The starting design was a nanobody that sat against a patch of helices and loops on its target, using all three complementarity-determining regions (CDRs) and part of its framework. The target was mitogen-activated protein kinase kinase kinase 7-like isoform X1 from Drosophila innubila, of which the sequence shown may be a single domain.

Target: MILDRIYKTEYTAPEVLVESKYTEKSDVYSFGIILWEVMSRKKPFSEMSLLEIMDKVQKGIRPDLNDANIFKNTNPIKDFNTKCWHSDPQKRPTMKNLILSLGNMLLSA

Starting nanobody: QVQLQESGGGLVQAGGSLRLSCAASGSISSNYYMTWYRQAPGKQREWVATMNSYGTPTYASSVEGRFTLSRDNAKNTVYLQMNSLKPEDTAVYYCNLYQKNKDYWGQGTQVTVSS

Predicted starting complex, target first:
Amino acid sequence: MILDRIYKTEYTAPEVLVESKYTEKSDVYSFGIILWEVMSRKKPFSEMSLLEIMDKVQKGIRPDLNDANIFKNTNPIKDFNTKCWHSDPQKRPTMKNLILSLGNMLLSA
Amino acid sequence: QVQLQESGGGLVQAGGSLRLSCAASGSISSNYYMTWYRQAPGKQREWVATMNSYGTPTYASSVEGRFTLSRDNAKNTVYLQMNSLKPEDTAVYYCNLYQKNKDYWGQGTQVTVSS
């Protein structure tokens, strides 16, 4: 059972799921899901089948940001998280800007 | 516990416009998604557009650029503005609300585009 864990659907950008369009922006999307997981301490889409996840994600459905209220100053992080997993890859930050923004938010925490 | 009321369907000539409404009532969460689907006779139900919890719409490629989804800030209501209508847009349009891992469906409204 080693073979089929190469890509995890829960973390995969919608343009990758539909069109196999892997880019830096698709990695930024995956970071957005991971950031939510860290902040919420929950597994993304834990009650959904893989087919449900693919269907909902293509329609713009994302993990519930209300679950990510672990930290006192979470509003800027929530806004940043929303940008990272935007359905339009061009609206997502570049990886460079992601690293800079995250660094600034962590220094301000 | 959730009810959806669609309206605004009708008959229109190709190239024309219609505006559909879907009003949600009942036990509405602060985090919900409202979606339009359509189904032509003898065909599978097709996703049209979804309004996410932040007011950002997402569209199927077949309608992008022609249809615009918007939300009324004071009401749990979404509007589908359908422009440049084509005969292939003829279908029953269904509103869906998704919240707390449950789907709720409206009764549908008929849109007919004549050539």

Residues are numbered sequentially along each chain, without an antibody numbering scheme. All structures and binding effects described here were predicted by computation rather than measured.

The target's Lys59 formed a hydrogen bond with binder Tyr37 and lay against binder Trp47, Thr50 and Thr58. In CDR1, Asn31 hydrogen-bonded to target Asp64, while Tyr33 rested on target Ile61 and bonded to the backbone of Arg62. Tyr54 of CDR2 touched target Leu65. In CDR3, Tyr98 lay against target Lys56 and Ile61, and Asp103 formed a salt bridge with the same lysine.

Mutation of tyrosine 98 to glutamate, in CDR3, was predicted to be deleterious. The mutant could not be placed reliably on the target, so its contacts were unknown. A charged carboxylate was probably a poor substitute for a ring beside target Ile61, despite the nearby positive charge of Lys56.

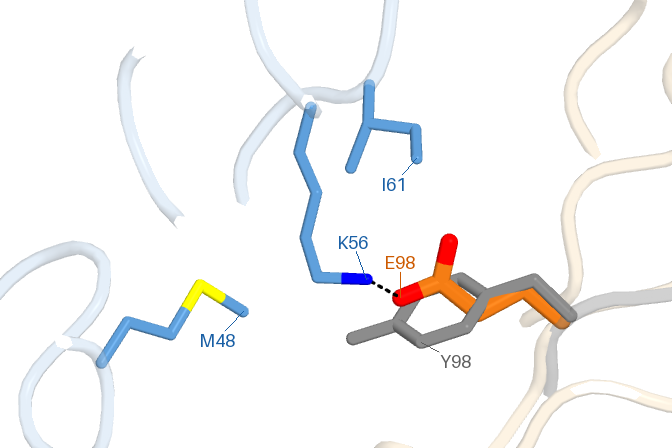
Tyrosine 98 to glutamate near target Met48, Lys56 and Ile61, with the old side chain gray, the new one orange and target residues blue. Each close-up shows one of several predicted models, with close polar atoms joined by dashes; some don't hold up in repeat predictions, and the text doesn't count them.

Changing tyrosine 98 to phenylalanine also gave a poorer predicted binder than the starting design, with no dependable bound structure. Phenylalanine keeps the ring that lay against target Lys56 and Ile61, which suggested that the hydroxyl mattered, although the original contacts did not show why.

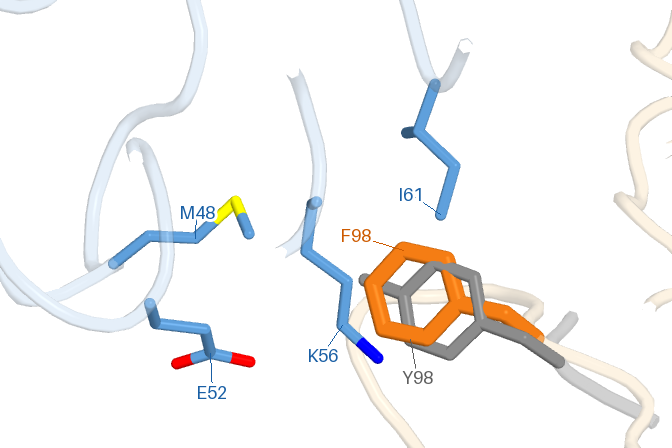
Tyrosine 98 to phenylalanine, with target Met48, Glu52, Lys56 and Ile61.

A mutant combining threonine 50 to proline and threonine 58 to glutamine in CDR2 with tyrosine 98 to arginine ranked lower, and its placement was uncertain. Both threonines had touched target Lys59. Proline can distort a strand, and arginine might have repelled target Lys56, but the effects could not be separated.

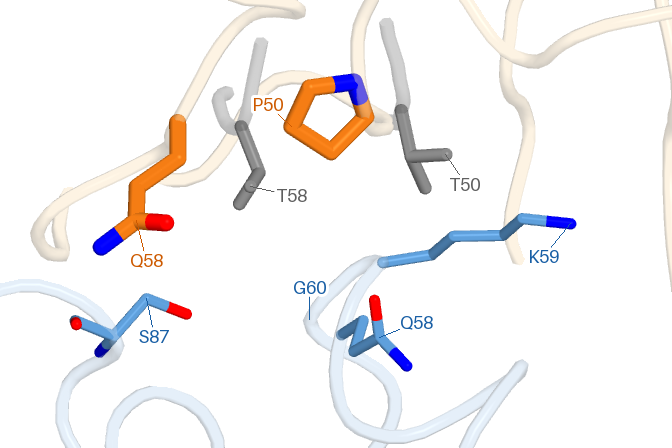
Threonine 58 to glutamine and threonine 50 to proline, laid onto the earlier design's pose, with target Gln58, Lys59, Gly60 and Ser87.

Predicted binding was weaker with tyrosine 33 to histidine in CDR1 and asparagine 52 to serine in CDR2. No reliable complex emerged. Asn52 had only grazed target Gly60, whereas Tyr33 had engaged target Ile61 and the Arg62 backbone, a span that the shorter histidine may have been unable to cover.

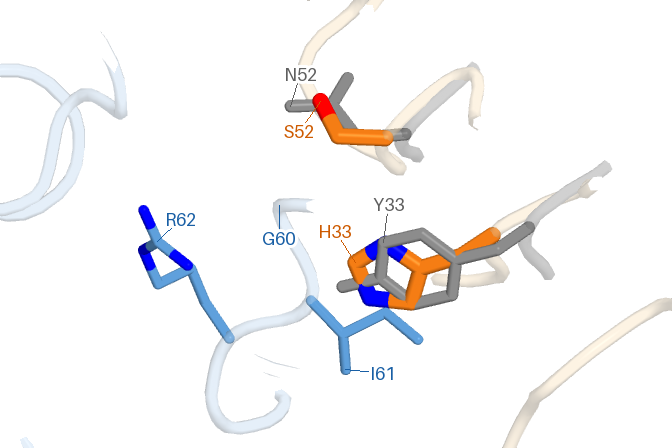
Tyrosine 33 to histidine and asparagine 52 to serine, with target Gly60, Ile61 and Arg62.

Together, serine 30 to phenylalanine, threonine 58 to aspartate and asparagine 101 to lysine, one in each CDR, were predicted to be damaging. Thr58 had rested against target Lys59, while Ser30 had merely brushed target Asn66, as Asn101 had target Glu47 and Met48. Without a trustworthy structure, the cause remained open.

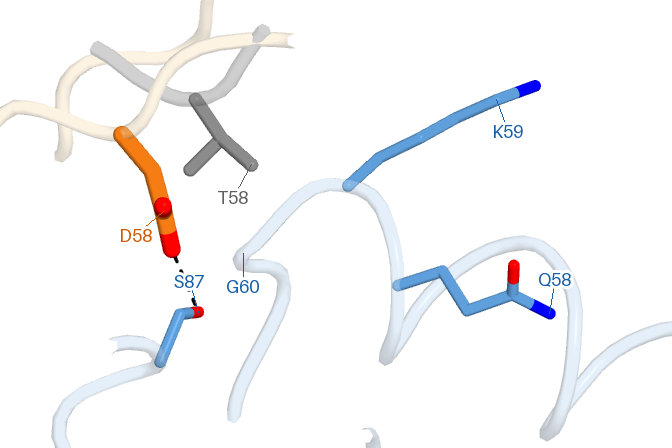
Threonine 58 to aspartate, with target Gln58, Lys59, Gly60 and Ser87.

The CDR2 mutations serine 53 to glycine and tyrosine 54 to aspartate lowered the ranking and left the binding mode unresolved. Ser53 had made no lasting contact, but Tyr54 had covered target Leu65. A charge beside that leucine, or a loop loosened by glycine, could have been responsible.

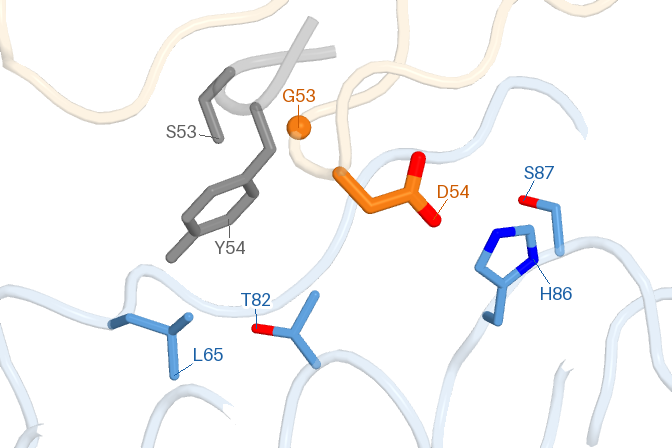
Tyrosine 54 to aspartate and serine 53 to glycine, with target Leu65, Thr82, His86 and Ser87.

Mutating tyrosine 98 to leucine weakened predicted binding and yielded no convincing complex. Since glutamate and phenylalanine had also fallen short, neither negative charge nor hydrophobicity alone seemed to replace tyrosine against target Lys56 and Ile61. The starting design remained the template, the best design so far and the basis for further mutation.

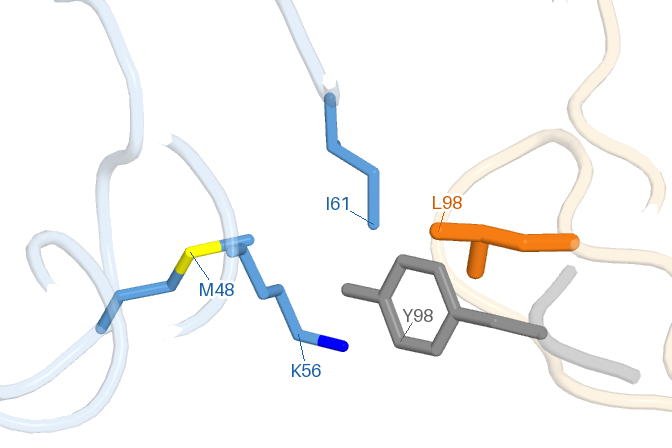
Tyrosine 98 to leucine, with target Met48, Lys56 and Ile61.

With asparagine 31 to aspartate in CDR1 and threonine 58 to asparagine in CDR2, the mutant ranked far higher and became the template. Asp31 stayed against target Asp64, despite their like charges, but hydrogen-bonded instead to the backbone of target Leu65. Asn58 kept the contact with target Lys59 and added a hydrogen bond to target Ser87, while binder Ser29 gained one to target Asn66. Carboxylates are good partners for backbone amides, which may have outweighed the repulsion, although neither mutation was tested alone.

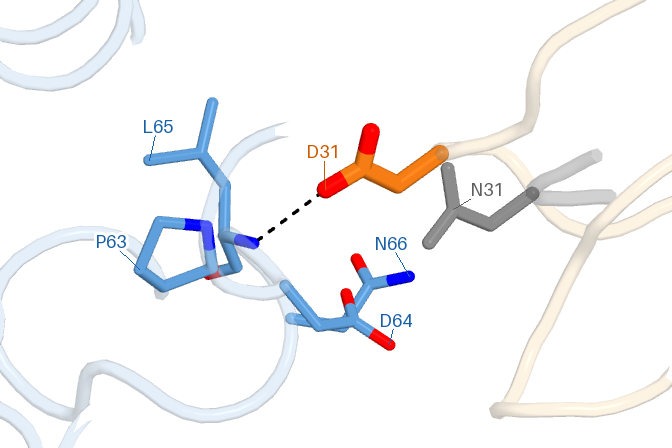
Asparagine 31 to aspartate, with target Pro63, Asp64, Leu65 and Asn66.

Combining tyrosine 33 to phenylalanine in CDR1 with tyrosine 54 to phenylalanine and threonine 56 to valine in CDR2 produced a poorer predicted binder. Each mutation removed a hydroxyl. Phe33 lay along target Gly60, Ile61 and Arg62, Phe54 still covered target Leu65 and Thr82, and Val56 settled against target His86. The hydrogen bond to the target's Arg62 backbone was gone, however, and nonpolar contact apparently did not compensate.

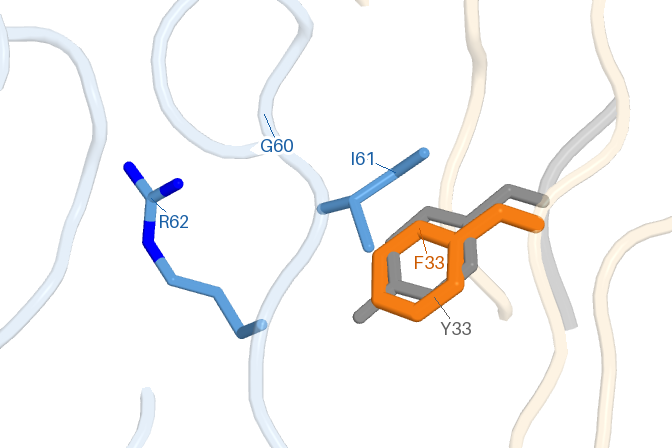
Tyrosine 33 to phenylalanine, with target Gly60, Ile61 and Arg62.

The CDR1 mutation tyrosine 32 to asparagine was predicted to be beneficial and was carried forward. Neither side chain touched the target consistently, although binder Thr56 gained a hydrogen bond to target His86. The effect was presumably indirect, perhaps arising from how the loops were seated.

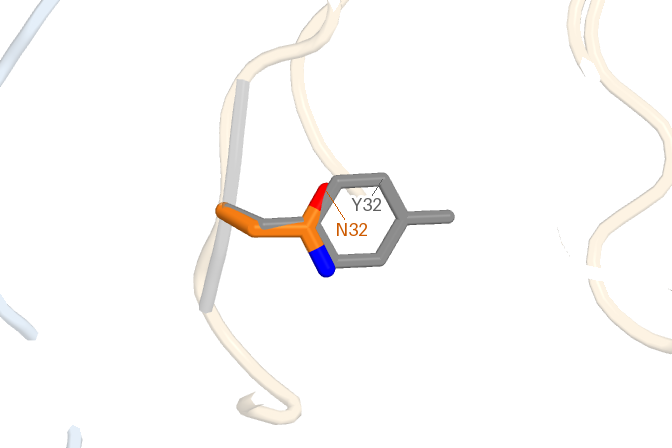
Tyrosine 32 to asparagine, with no target residue close enough to be drawn.

Changing serine 29 to lysine, also in CDR1, was predicted to be neutral, and the template was kept. Lys29 gave up the hydrogen bond to target Asn66, but the backbone of binder Asp31 formed one. Asp31 also shifted its packing from target Asp64 to Leu65, and binder Thr50 lost contact with target Lys59. Gains and losses appeared to cancel.

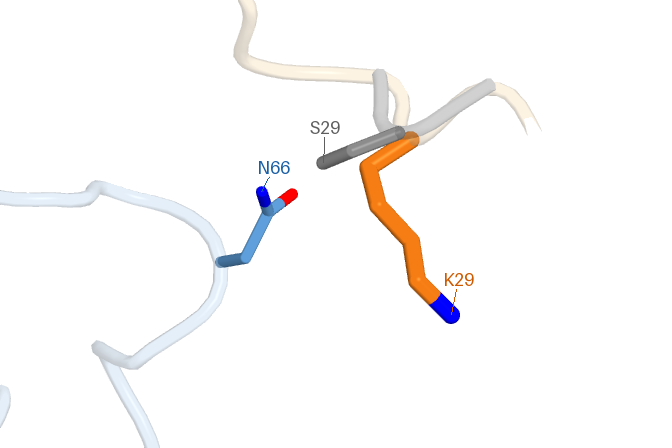
Serine 29 to lysine, with target Asn66.

Predicted binding became much weaker when two reversions, aspartate 31 to asparagine and asparagine 58 to threonine, accompanied serine 53 to glycine. The mutant had no well-defined position on the target. It lacked the side chains that had bonded to target Leu65 and Ser87, a plausible cause, though glycine in CDR2 may have contributed.

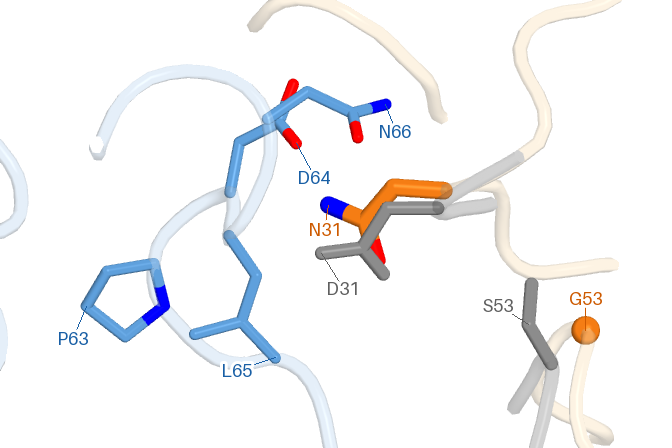
Aspartate 31 to asparagine and serine 53 to glycine, with target Pro63 through Asn66.

A CDR1 mutant carrying serine 29 to threonine, aspartate 31 to asparagine and tyrosine 33 to leucine ranked far below the template and could not be modelled confidently in complex. The replaced residues had hydrogen-bonded to target Asn66 and the backbones of Leu65 and Arg62, respectively. Altering them together probably undermined the loop's polar attachment, particularly as a leucine side chain cannot form hydrogen bonds.

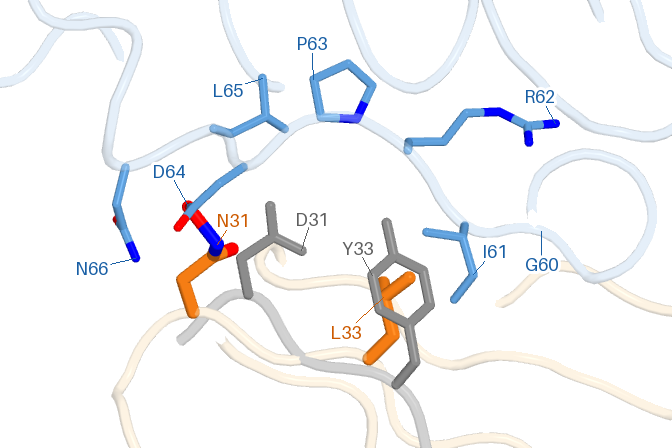
Aspartate 31 to asparagine and tyrosine 33 to leucine, with target Gly60 through Asn66.

In CDR2, threonine 56 to phenylalanine was predicted to be tolerated without advantage, so it was not adopted. A hydrogen bond to target His86 gave way to packing against it. Histidine is both polar and aromatic, and it seemed to accept either partner about equally.

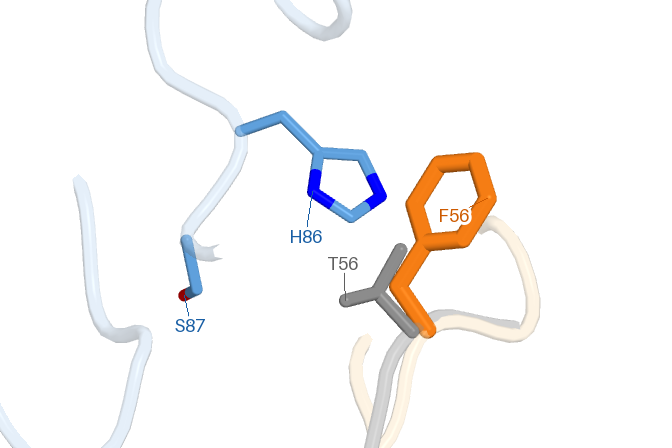
Threonine 56 to phenylalanine, with target His86 and Ser87.

When serine 29 to lysine and threonine 56 to phenylalanine were joined by asparagine 52 to serine, predicted binding was stronger, and this mutant became the template. Phe56 now lay against target Thr82 as well as His86, and binder Tyr54 gained a hydrogen bond to target Trp85. The contact changes seen with Lys29 alone recurred. Ser52 made no persistent contact, but its smaller size may have let CDR2 settle differently. Because the other mutations had been neutral singly, the gain could have come from serine or from the combination.

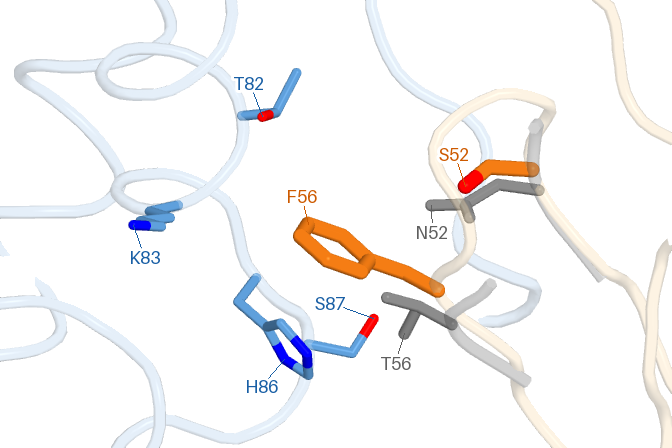
Threonine 56 to phenylalanine and asparagine 52 to serine, with target Thr82, Lys83, His86 and Ser87.

Mutation of aspartate 31 to glutamate in CDR1 was predicted to be highly deleterious. Glu31 kept the charge and the bond to the target's Leu65 backbone, but packed against Asp64 instead of Leu65. Although binder Thr50 regained target Lys59, binder Tyr54 lost its bond to target Trp85, and binder Lys100 lost both its contact with target Asn66 and its salt bridge to Asp67. One extra methylene group was apparently enough to unsettle the other loops.

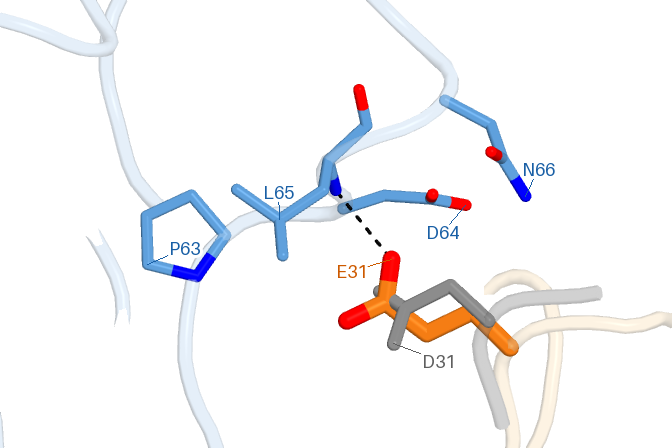
Aspartate 31 to glutamate, with target Pro63 through Asn66.

Pairing aspartate 31 to asparagine with phenylalanine 56 to isoleucine made a far poorer predicted binder. Asn31 touched target Asp64 but lacked the bonds to Leu65 and Asn66. Ile56 reached only target His86, binder Tyr54 lost target Thr82 and Trp85, and binder Lys100 lost target Asn66. This fitted a preference for aspartate at binder position 31, although loss of the CDR2 ring may also have mattered.

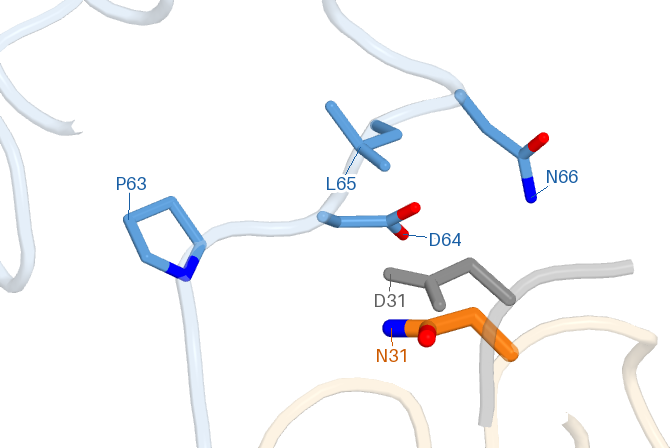
Aspartate 31 to asparagine, with target Pro63 through Asn66.

The mutant with lysine 29 to arginine and aspartate 31 to arginine in CDR1, plus tyrosine 54 to serine in CDR2, ranked far lower. The nanobody shifted on the target, with Arg29 making no stable contact. Arg31 formed salt bridges with target Asp64 and Asp67 but approached the positive Lys42. Ser54 met target Asp64 and Asn66 in place of Leu65, Thr82 and Trp85. Binder Phe56 left target His86, and binder Ser30 and Tyr37 lost their hydrogen bonds. The salt bridges and some new framework contacts seemingly could not repay these losses.

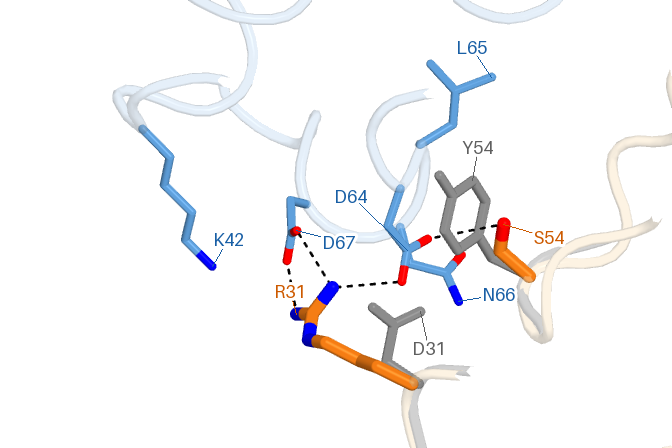
Aspartate 31 to arginine and tyrosine 54 to serine, with the old binder laid onto the new pose beside target Lys42, Asp64, Leu65, Asn66 and Asp67.

The best design overall carried Lys29, Asp31, Asn32, Ser52, Phe56 and Asn58 in place of the original residues. It ranked far higher than the starting design, and its interface was predicted with confidence.

Final nanobody: QVQLQESGGGLVQAGGSLRLSCAASGSIKSDNYMTWYRQAPGKQREWVATMSSYGFPNYASSVEGRFTLSRDNAKNTVYLQMNSLKPEDTAVYYCNLYQKNKDYWGQGTQVTVSS

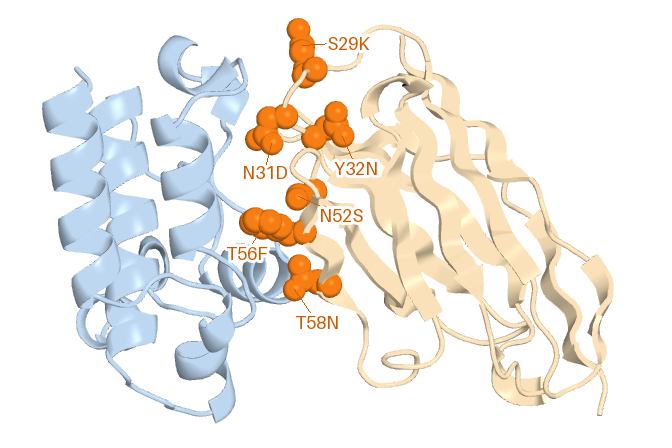
The final complex, with the target pale blue, the binder pale orange and side chains that differ from the start as orange spheres.

For this target, the predictions favored a binder that hydrogen-bonded to the backbone at Arg62 and Leu65, using tyrosine at binder position 33 and aspartate at 31. Around these, they favored Tyr98 against target Lys56 and Ile61, and Tyr54 against target Leu65, Thr82 and Trp85. Binder Tyr37, Trp47 and Asn58 surrounded target Lys59, with Asn58 also reaching target Ser87, while binder Lys100 paired with target Asp67. Binder position 56 accepted threonine or phenylalanine beside target His86, and asparagine was preferred to tyrosine at position 32, outside the direct contacts.

The predictions argued against replacing Tyr98, even with phenylalanine, and against lengthening Asp31. Combinations that removed Tyr33 or Tyr54, or that neutralized or reversed the charge of Asp31, also ranked lower. At that position, a close fit to the target's backbone appeared to matter more than complementing the nearby charge.